A nanobody against Tenacibaculum maritimum single-stranded DNA-binding protein

The surface this nanobody covers on the single-stranded DNA-binding protein of Tenacibaculum maritimum consists of a helix and a strand near the end of the modelled chain. The helix presents a tyrosine among charged and polar residues, and the strand runs from a glutamate into a hydrophobic stretch.

Target sequence: MSSLKNSVTLFGNILNNPKLIPQSNNRKLVVFNFNVVEDYKDSNRKKRVSATIVNVIAWNEKAQYIYDNLKKGTQIAIDGRIKTRQLKIDRNTEYKTEVQIDEFLILNT

Starting nanobody: QVKLEESGGGLVQAGGSLRLSCAASERTLSILNMAWFRQAPGAEREFVAVIKWYGGDTYYADSVKGRFTISRDNAKVTVYLQMNNLKREDTAVYFCAVSRRFRPSTEPERYQYWGQGTQVTVSS

Folding the sequences together gives this model.
């Protein structure tokens, strides 16, 4: 049973053109917001759409590919994991929770 | 839509060579892996080789390592399978397949687009 591992599966679309952020040691980071679109039917069997917005990141070869080839509106499926970064803003510590891509599937272009 | 056109199949003597080609449509920016599978009569479709479009890494089934080489031409959006030292056991219909998943796979269900296949027959 893999239910104890950190695993996320999402479908949806990219909300803003991915941004490539250079990192130390020649690593590459891409960041973008992602609209998770869920179709469901209410008690009257009518189709409904629900949206959840998450921060998404990817590293290195995945990051470069996403930056070069994907844009706002591109639909993808994501397999990934939840990651939290600790940020210092002025004198405060902030936490940012993100979905880190392990694998993706392009659904349309 | 990605459309795939295989060519290069035929009849060849054991020990001989054959080169398969598979050309994809011009919508190449979302192609992430191209692979060859084969199916002999009465058998399940089996993985042969895959090439990652971005980066170019290749992977082979054990049964073809050292004899087959997968390669690509990015400008023509075409993948090739060079098959050397062919054996009777290589007789099959060969299928080209495309995945829009970032990770390559040996599993047919991970591939979204398929060609119609080209017959390879190895005579002894």
């Amino acid at each position: 049973m893999s239910s104890l591992k950190n695993s996320v599966t999402l479908f949806g679309n990219i909300l803003n053109n991915p941004k490539l952020i250079p990192q130390s040691n020649n690593r590459k980071l891409v960041v973008f917001n992602f609209n998770v679109v869920e179709d469901y039917k209410d008690s009257n069997r009518k189709k409904r759409v629900s949206a959840t917005i998450v921060n998404v990141i990817a590293w290195n070869e995945k990051a470069q590919y996403i930056y070069d080839n994907l844009k706002k509106g591109t639909q993808i499926a994501i397999d990934g994991r939840i990651k939290t970064r600790q940020l210092k803003i002025d004198r405060n510590t902030e936490y940012k929770t993100e979905v880190q891509i392990d694998e993706f599937l392009i659904l349309n272009t | 839509q990605v459309k795939l056109e295989e060519s290069g199949g035929g009849l060849v003597q054991a020990g001989g060579s054959l080169r398969l080609s598979c050309a994809a449509s011009e919508r190449t920016l979302s192609i992430l892996n191209m692979a060859w599978f084969r199916q002999a009569p009465g058998a399940e479709r089996e993985f042969v080789a895959v090439i990652k479009w971005y980066g170019g890494d290749t992977y082979y089934a054990d049964s073809v390592k050292g004899r087959f080489t997968i390669s690509r031409d990015n400008a023509k959006v075409t993948v090739y399978l060079q098959m050397n030292n062919l054996k009777r056991e290589d007789t099959a219909v060969y299928f080209c397949a495309v995945s829009r998943r970032f990770r390559p796979s040996t599993e047919p269900e991970r591939y979204q687009y398929w060609g119609q296949g080209t017959q390879v027959t190895v005579s002894s």

All structures and outcomes here are computed, by comparing predicted interfaces, and none is measured. Numbering is sequential along each chain and follows no antibody scheme. Each step makes one or more replacements in the incumbent, the best binder so far.

Step 1 is S30Q+R101E+F102T. Binder Ser30 in CDR1 rests on target Ile106, while in CDR3 Arg101 rests on target Leu105 and Phe102 lies against target Glu61, Lys62, Tyr65 and Phe104. Predicted engagement of the target wanes sharply. The variant cannot be placed reliably, and the loss cannot be assigned to any one replacement.

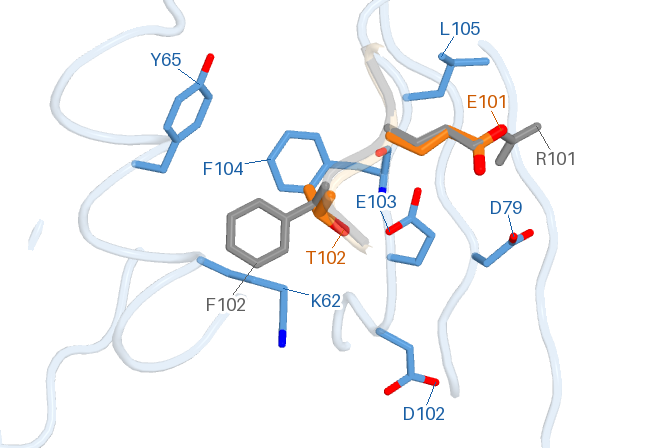
F102T and R101E are overlaid on the earlier pose near target Lys62, Tyr65, Glu103, Phe104 and Leu105, with old side chains gray, new ones orange and target residues blue. These views use one predicted model apiece and draw its polar contacts as dashes; the text follows the consensus of the predictions, so the two can differ.

Step 2 is Q112T, at a CDR3 glutamine that grazes target Leu105. Against the incumbent, the variant is predicted to bind more weakly. The threonine makes no lasting contact, and binder Leu29 loses its backbone hydrogen bond to target Tyr65, which suggests an indirect effect on how the loops sit.

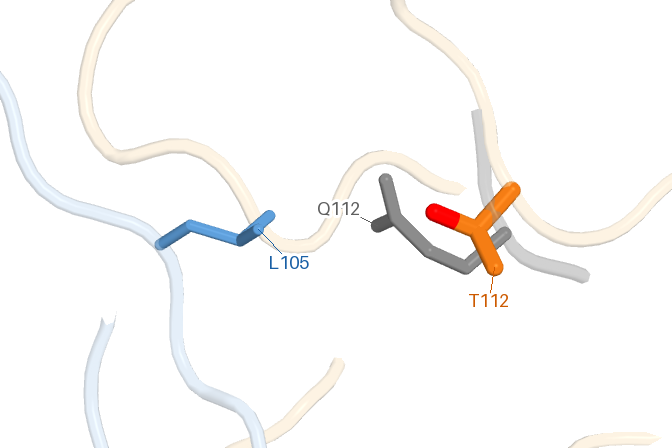
Q112T is shown with target Leu105.

Step 3 is R27I, at a CDR1 arginine with no consistent target contact. The computed effect on binding is unfavorable. The isoleucine finds no partner either, and the bond from the binder's Leu29 backbone to target Tyr65 again disappears. Contacts at the replaced position do not explain the result.

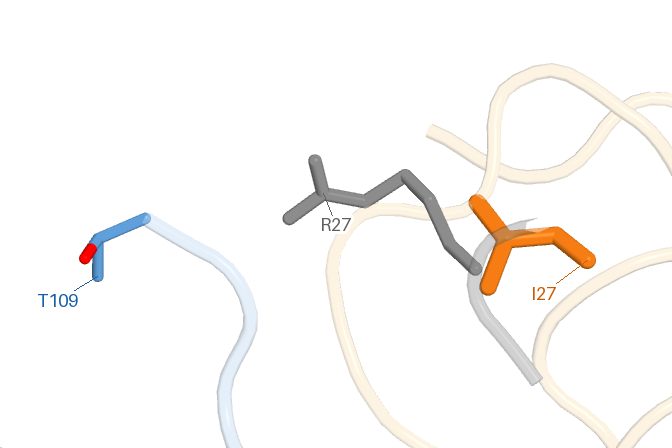
R27I is shown with target Thr109.

Step 4 is S30R+R100N+Y113D. Binder Ser30 touches target Ile106, binder Arg100 in CDR3 pairs with that residue backbone to backbone, and binder Tyr113 has no regular partner. The modelled verdict is a probable gain in affinity, and the variant becomes the incumbent.

The new Arg30 hydrogen-bonds to the backbone of target Ile106 and Leu107. The new Asn100 keeps the backbone pairing, adds a side-chain bond to the Ile106 backbone and rests on target Leu105. Elsewhere, binder Leu29 trades its bond to target Tyr65 for packing on Asn69, and binder Arg103 forms a salt bridge with target Glu103. Extra bonding to the strand plausibly helps, though this step isolates none of the replacements.

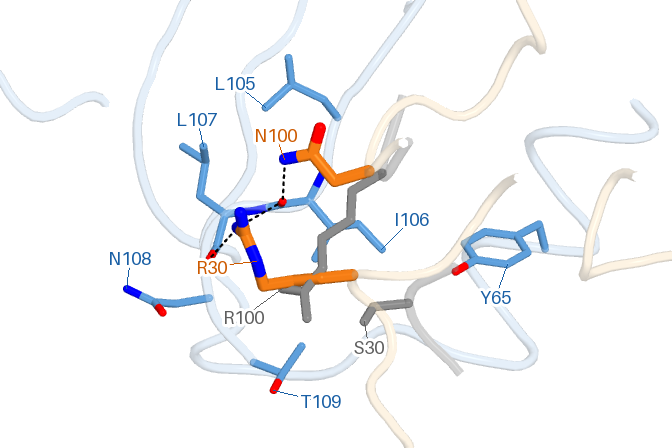
R100N and S30R are shown with target Tyr65 and the stretch from Leu105 to Thr109.

Step 5 is F102N. The binder's phenylalanine sits among target Glu61, Lys62, Tyr65 and Phe104, its backbone paired with that of Phe104. Carrying F102N, the binder forms a predicted interaction far weaker than the incumbent's. No dependable pose emerges, probably because a small amide cannot fill the space the ring occupies between helix and strand.

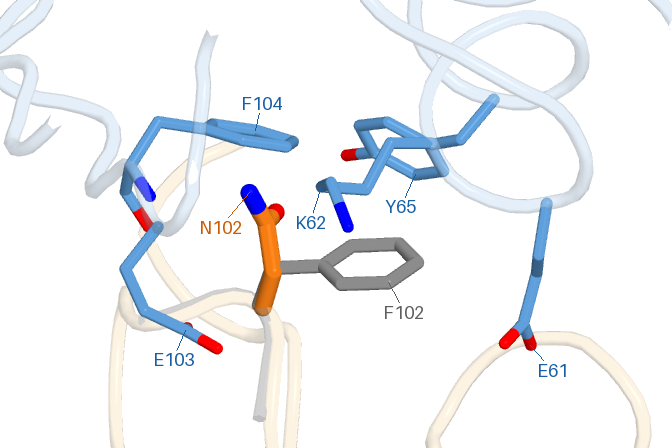
F102N is overlaid on the earlier pose among target Glu61, Lys62, Tyr65, Glu103 and Phe104.

Step 6 is Y54N. This CDR2 tyrosine leans on target Tyr65 and hydrogen-bonds to target Asp68. Given Y54N, the binder is expected to bind better, and the replacement is carried forward. The asparagine only brushes target Glu61, but binder Trp53 now settles against target Glu61 and Tyr65, and binder Leu29 reaches target Ile106. The salt bridge from binder Arg103 is lost. The benefit seems indirect: removing a bulky neighbor may let the tryptophan reach the helix.

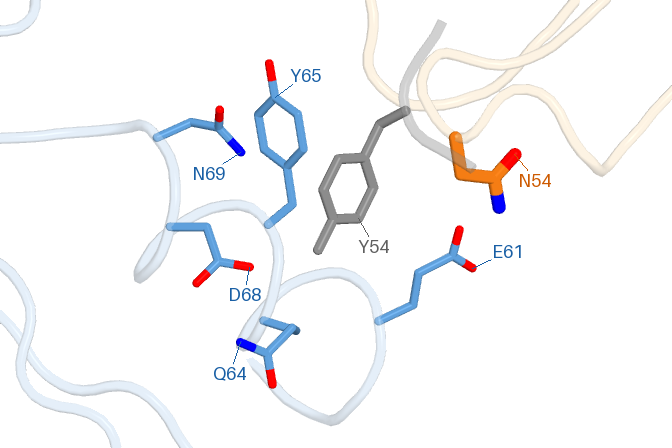
Y54N is shown with target Glu61, Gln64, Tyr65, Asp68 and Asn69.

Step 7 is F102E, replacing the ring that spans target Glu61, Lys62, Tyr65 and Phe104. Modelled engagement falls steeply, and the binder has no trustworthy placement. A carboxylate is costly to bury, and here it would probably also be repelled by target Glu61 and Glu103.

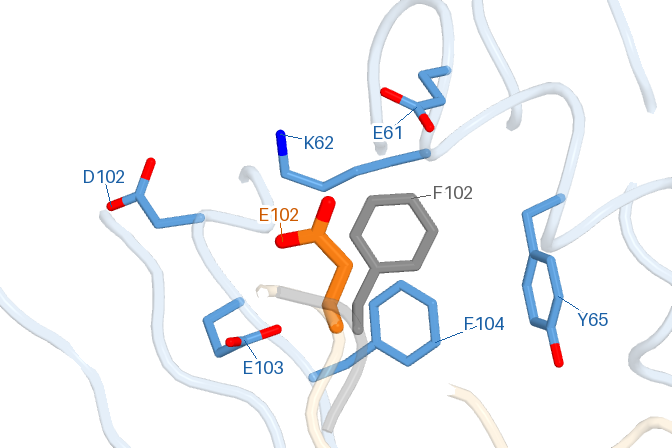
F102E is overlaid on the earlier pose near target Glu61, Lys62, Tyr65, Glu103 and Phe104.

Step 8 is N54R, at the asparagine that lightly touches target Glu61. Set beside the incumbent, the variant is predicted to bind much more weakly. The arginine lies on target Tyr65 and hydrogen-bonds to Asn69, while binder Trp53 loses its helix contacts and binder Leu29 leaves target Ile106. Like the original tyrosine, a long side chain here appears to take Tyr65 at the expense of more useful packing.

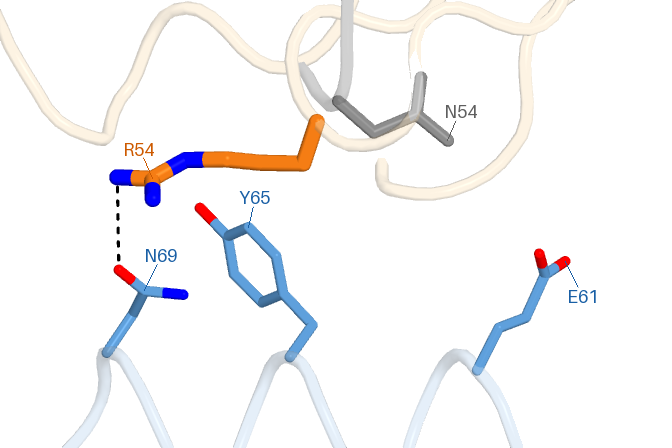
N54R is shown with target Glu61, Tyr65 and Asn69.

Step 9 is L29Y+N100T+F102Y. Binder Leu29 in CDR1 touches target Asn69, Ile106 and Thr109, binder Asn100 bonds to the Ile106 backbone, and binder Phe102 bridges helix and strand. The computed effect is strongly unfavorable, with no reliable pose. The larger tyrosines may crowd their sites, and threonine may miss the asparagine's side-chain bond, but these possibilities cannot be separated.

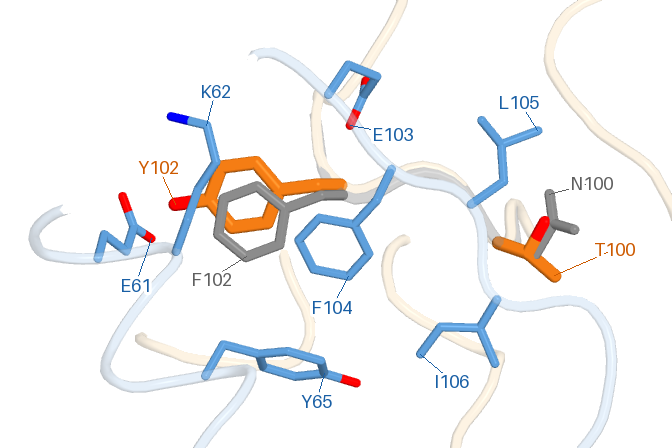
F102Y and N100T are overlaid on the earlier pose with target Glu61, Lys62, Tyr65 and Glu103 through Ile106.

Step 10 is R103S. This CDR3 arginine lies against target Glu103, bonds to it through its own backbone and also bonds to the backbone of target Asp102, with its charge close to target Lys62. The prediction reads as a probable gain in affinity, and this variant is the new incumbent. Serine keeps the backbone bond to target Glu103 and adds one from its hydroxyl. It likely helps by removing repulsion from the lysine while still giving the glutamate a partner.

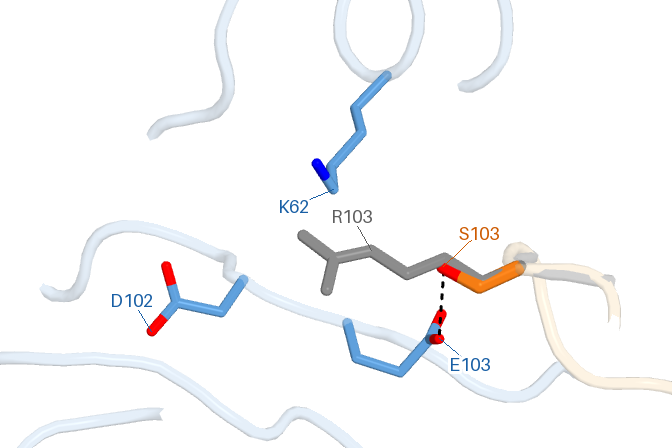
R103S is shown with target Lys62, Asp102 and Glu103.

Step 11 is R30N, at an arginine that now rests on target Ile106. With this replacement, the modelled interaction is weaker than the incumbent's. Asparagine only skims target Ile106 and Leu107, presumably because it lacks arginine's reach and aliphatic stem.

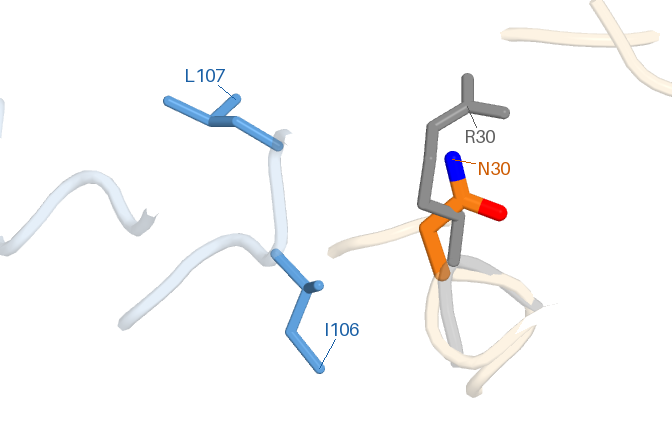
R30N is shown with target Ile106 and Leu107.

Step 12 is L29A, at the leucine touching target Asn69, Ile106 and Thr109. Given L29A, the binder is expected to bind less well. Alanine holds no stable contact, and CDR1 shifts: binder Ile31 takes up contacts with target Tyr65 and Asn69, while binder Arg30 and Leu32 lose their packing. The leucine seems to help seat the whole loop.

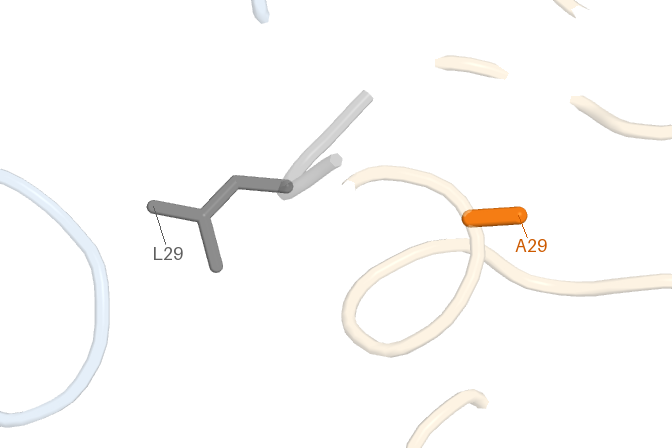
L29A is shown with the old binder laid onto the new pose and no target residue near enough to draw.

Step 13 is L29N, at the same leucine between target Asn69, Ile106 and Thr109. Predicted engagement wanes. The asparagine still meets Ile106 and Thr109 but misses Asn69, and binder Asn100 comes off target Leu105. Together with the alanine result, this suggests that the site favors both bulk and nonpolar character.

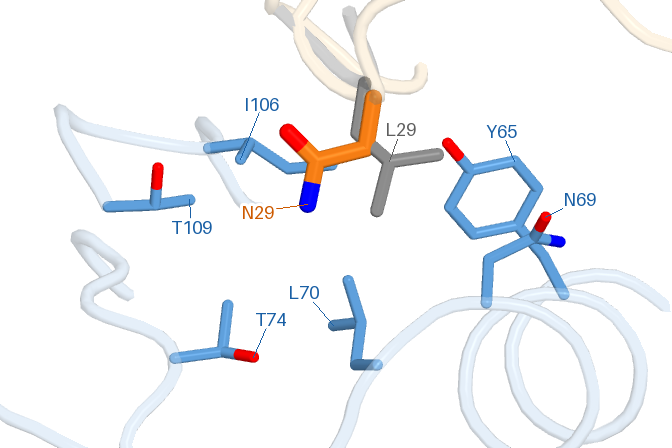
L29N is shown with target Tyr65, Asn69, Leu70, Ile106 and Thr109.

Step 14 is N100L. The binder's asparagine rests on target Leu105 and bonds to the Ile106 backbone through both main chain and side chain. Compared with the incumbent, the variant is predicted to bind far more weakly. Leucine keeps the main-chain pairing and touches Ile106 but cannot make the side-chain bond. Binder Leu29 also loses target Ile106 and Thr109, although binder Asn54 gains a bond to target Glu61. Despite its hydrophobic side chains, the strand apparently needs a polar partner for its backbone here.

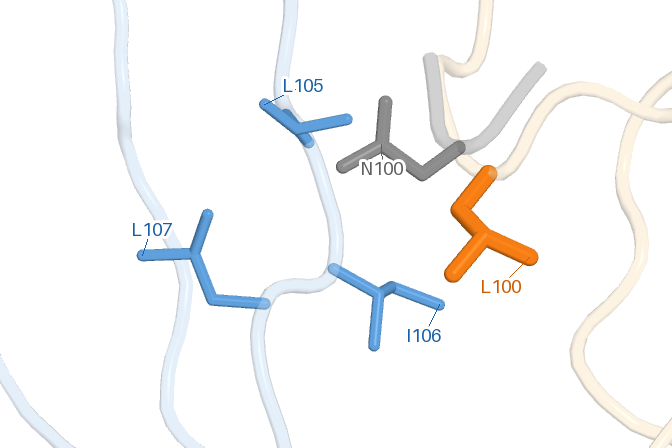
N100L is shown with target Leu105, Ile106 and Leu107.

Step 15 is R30G+N54G+F102W. Binder Arg30 touches target Ile106, binder Asn54 grazes target Glu61, and binder Phe102 fills its site beside target Tyr65 and Phe104. The computed effect on binding is very unfavorable. Tryptophan retains the phenylalanine's contacts, and the glycines make only glancing ones. Binder Leu32 gains target Phe104, but binder Trp53 loses the helix and binder Asn100 loses target Leu105. The larger ring, more flexible loops or both could be responsible.

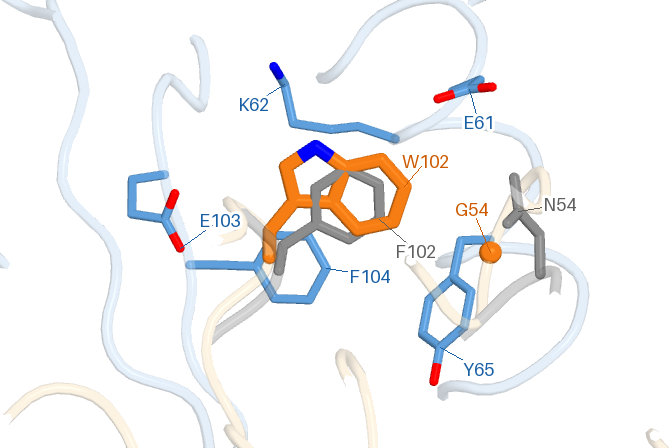
F102W and N54G are shown with target Glu61, Lys62, Tyr65, Glu103 and Phe104.

Step 16 is F102Q, at the ring lying against target Glu61, Lys62, Tyr65 and Phe104. The prediction points to a large loss in affinity, and no convincing pose is found. Glutamine is longer than asparagine and lacks glutamate's charge, so the shared problem is probably the missing nonpolar ring.

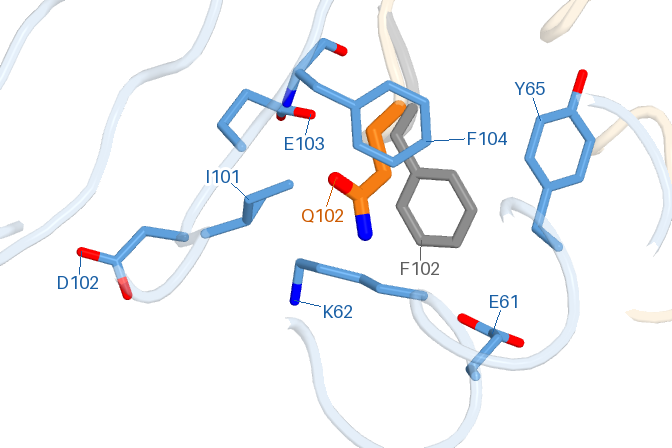
F102Q is overlaid on the earlier pose near target Glu61, Lys62, Tyr65 and Ile101 through Phe104.

Step 17 is L32Q, at a CDR1 leucine touching both target Tyr65 and Ile106. Carrying L32Q, the binder forms a modelled interaction much weaker than the incumbent's. Glutamine keeps no persistent contact, and binder Leu29 also loses target Ile106. A polar amide likely disrupts the hydrophobic cluster that ties CDR1 to helix and strand.

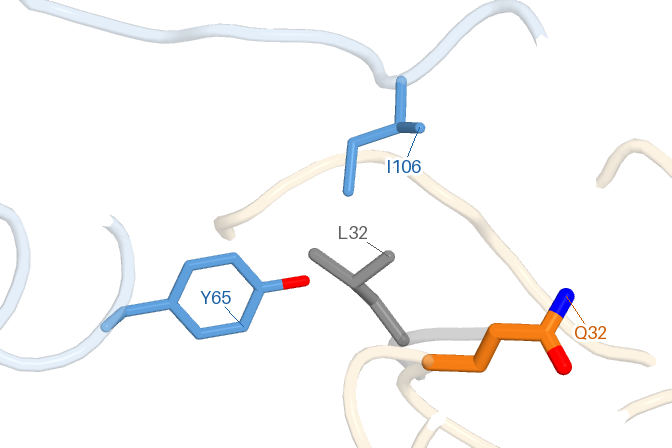
L32Q is shown with target Tyr65 and Ile106.

The best design overall is the incumbent from step 10, carrying S30R+Y54N+R100N+R103S+Y113D. It is predicted to bind far better than the starting nanobody, and its interface is modelled with confidence.

Final nanobody: QVKLEESGGGLVQAGGSLRLSCAASERTLRILNMAWFRQAPGAEREFVAVIKWNGGDTYYADSVKGRFTISRDNAKVTVYLQMNNLKREDTAVYFCAVSNRFSPSTEPERYQDWGQGTQVTVSS

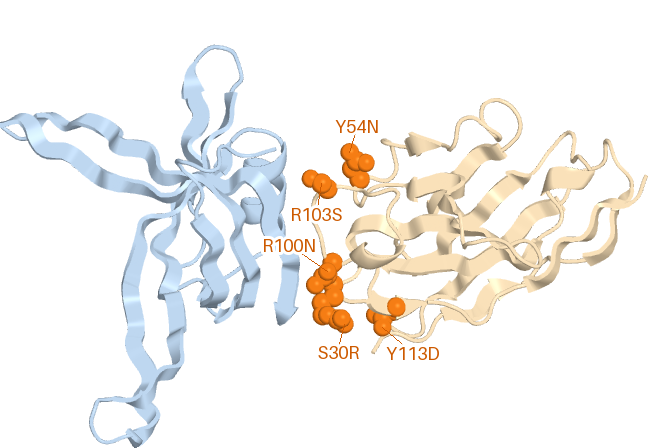
The final complex is shown with the target pale blue, the binder pale orange and the side chains that differ from the start as orange spheres.

The predictions favor a binder that covers the target's helix and strand with nonpolar side chains while hydrogen-bonding along the strand. Binder Phe102 sits between target Tyr65 and Phe104, binder Leu29 and Leu32 gather around target Ile106, and binder Trp53 lies on the helix, with neighboring Lys52 forming a salt bridge to target Glu61. Along the strand, the favored binder residues are asparagine at 100 to bond to the backbone, a small neutral donor such as serine at 103, and the long arginine over asparagine at 30.

The predictions disfavor polar replacements at binder positions 102 and 32 especially, along with a small or polar residue at 29, leucine at 100 and arginine at 103 near target Lys62. Tyrosine and tryptophan at 102 appear only in combinations that fare badly, so their individual effects remain open. Peripheral binder positions such as 27 and 112 cannot be assumed free to change. At 54, the predictions favor a modest side chain such as asparagine over a bulky one that competes with binder Trp53 for target Tyr65.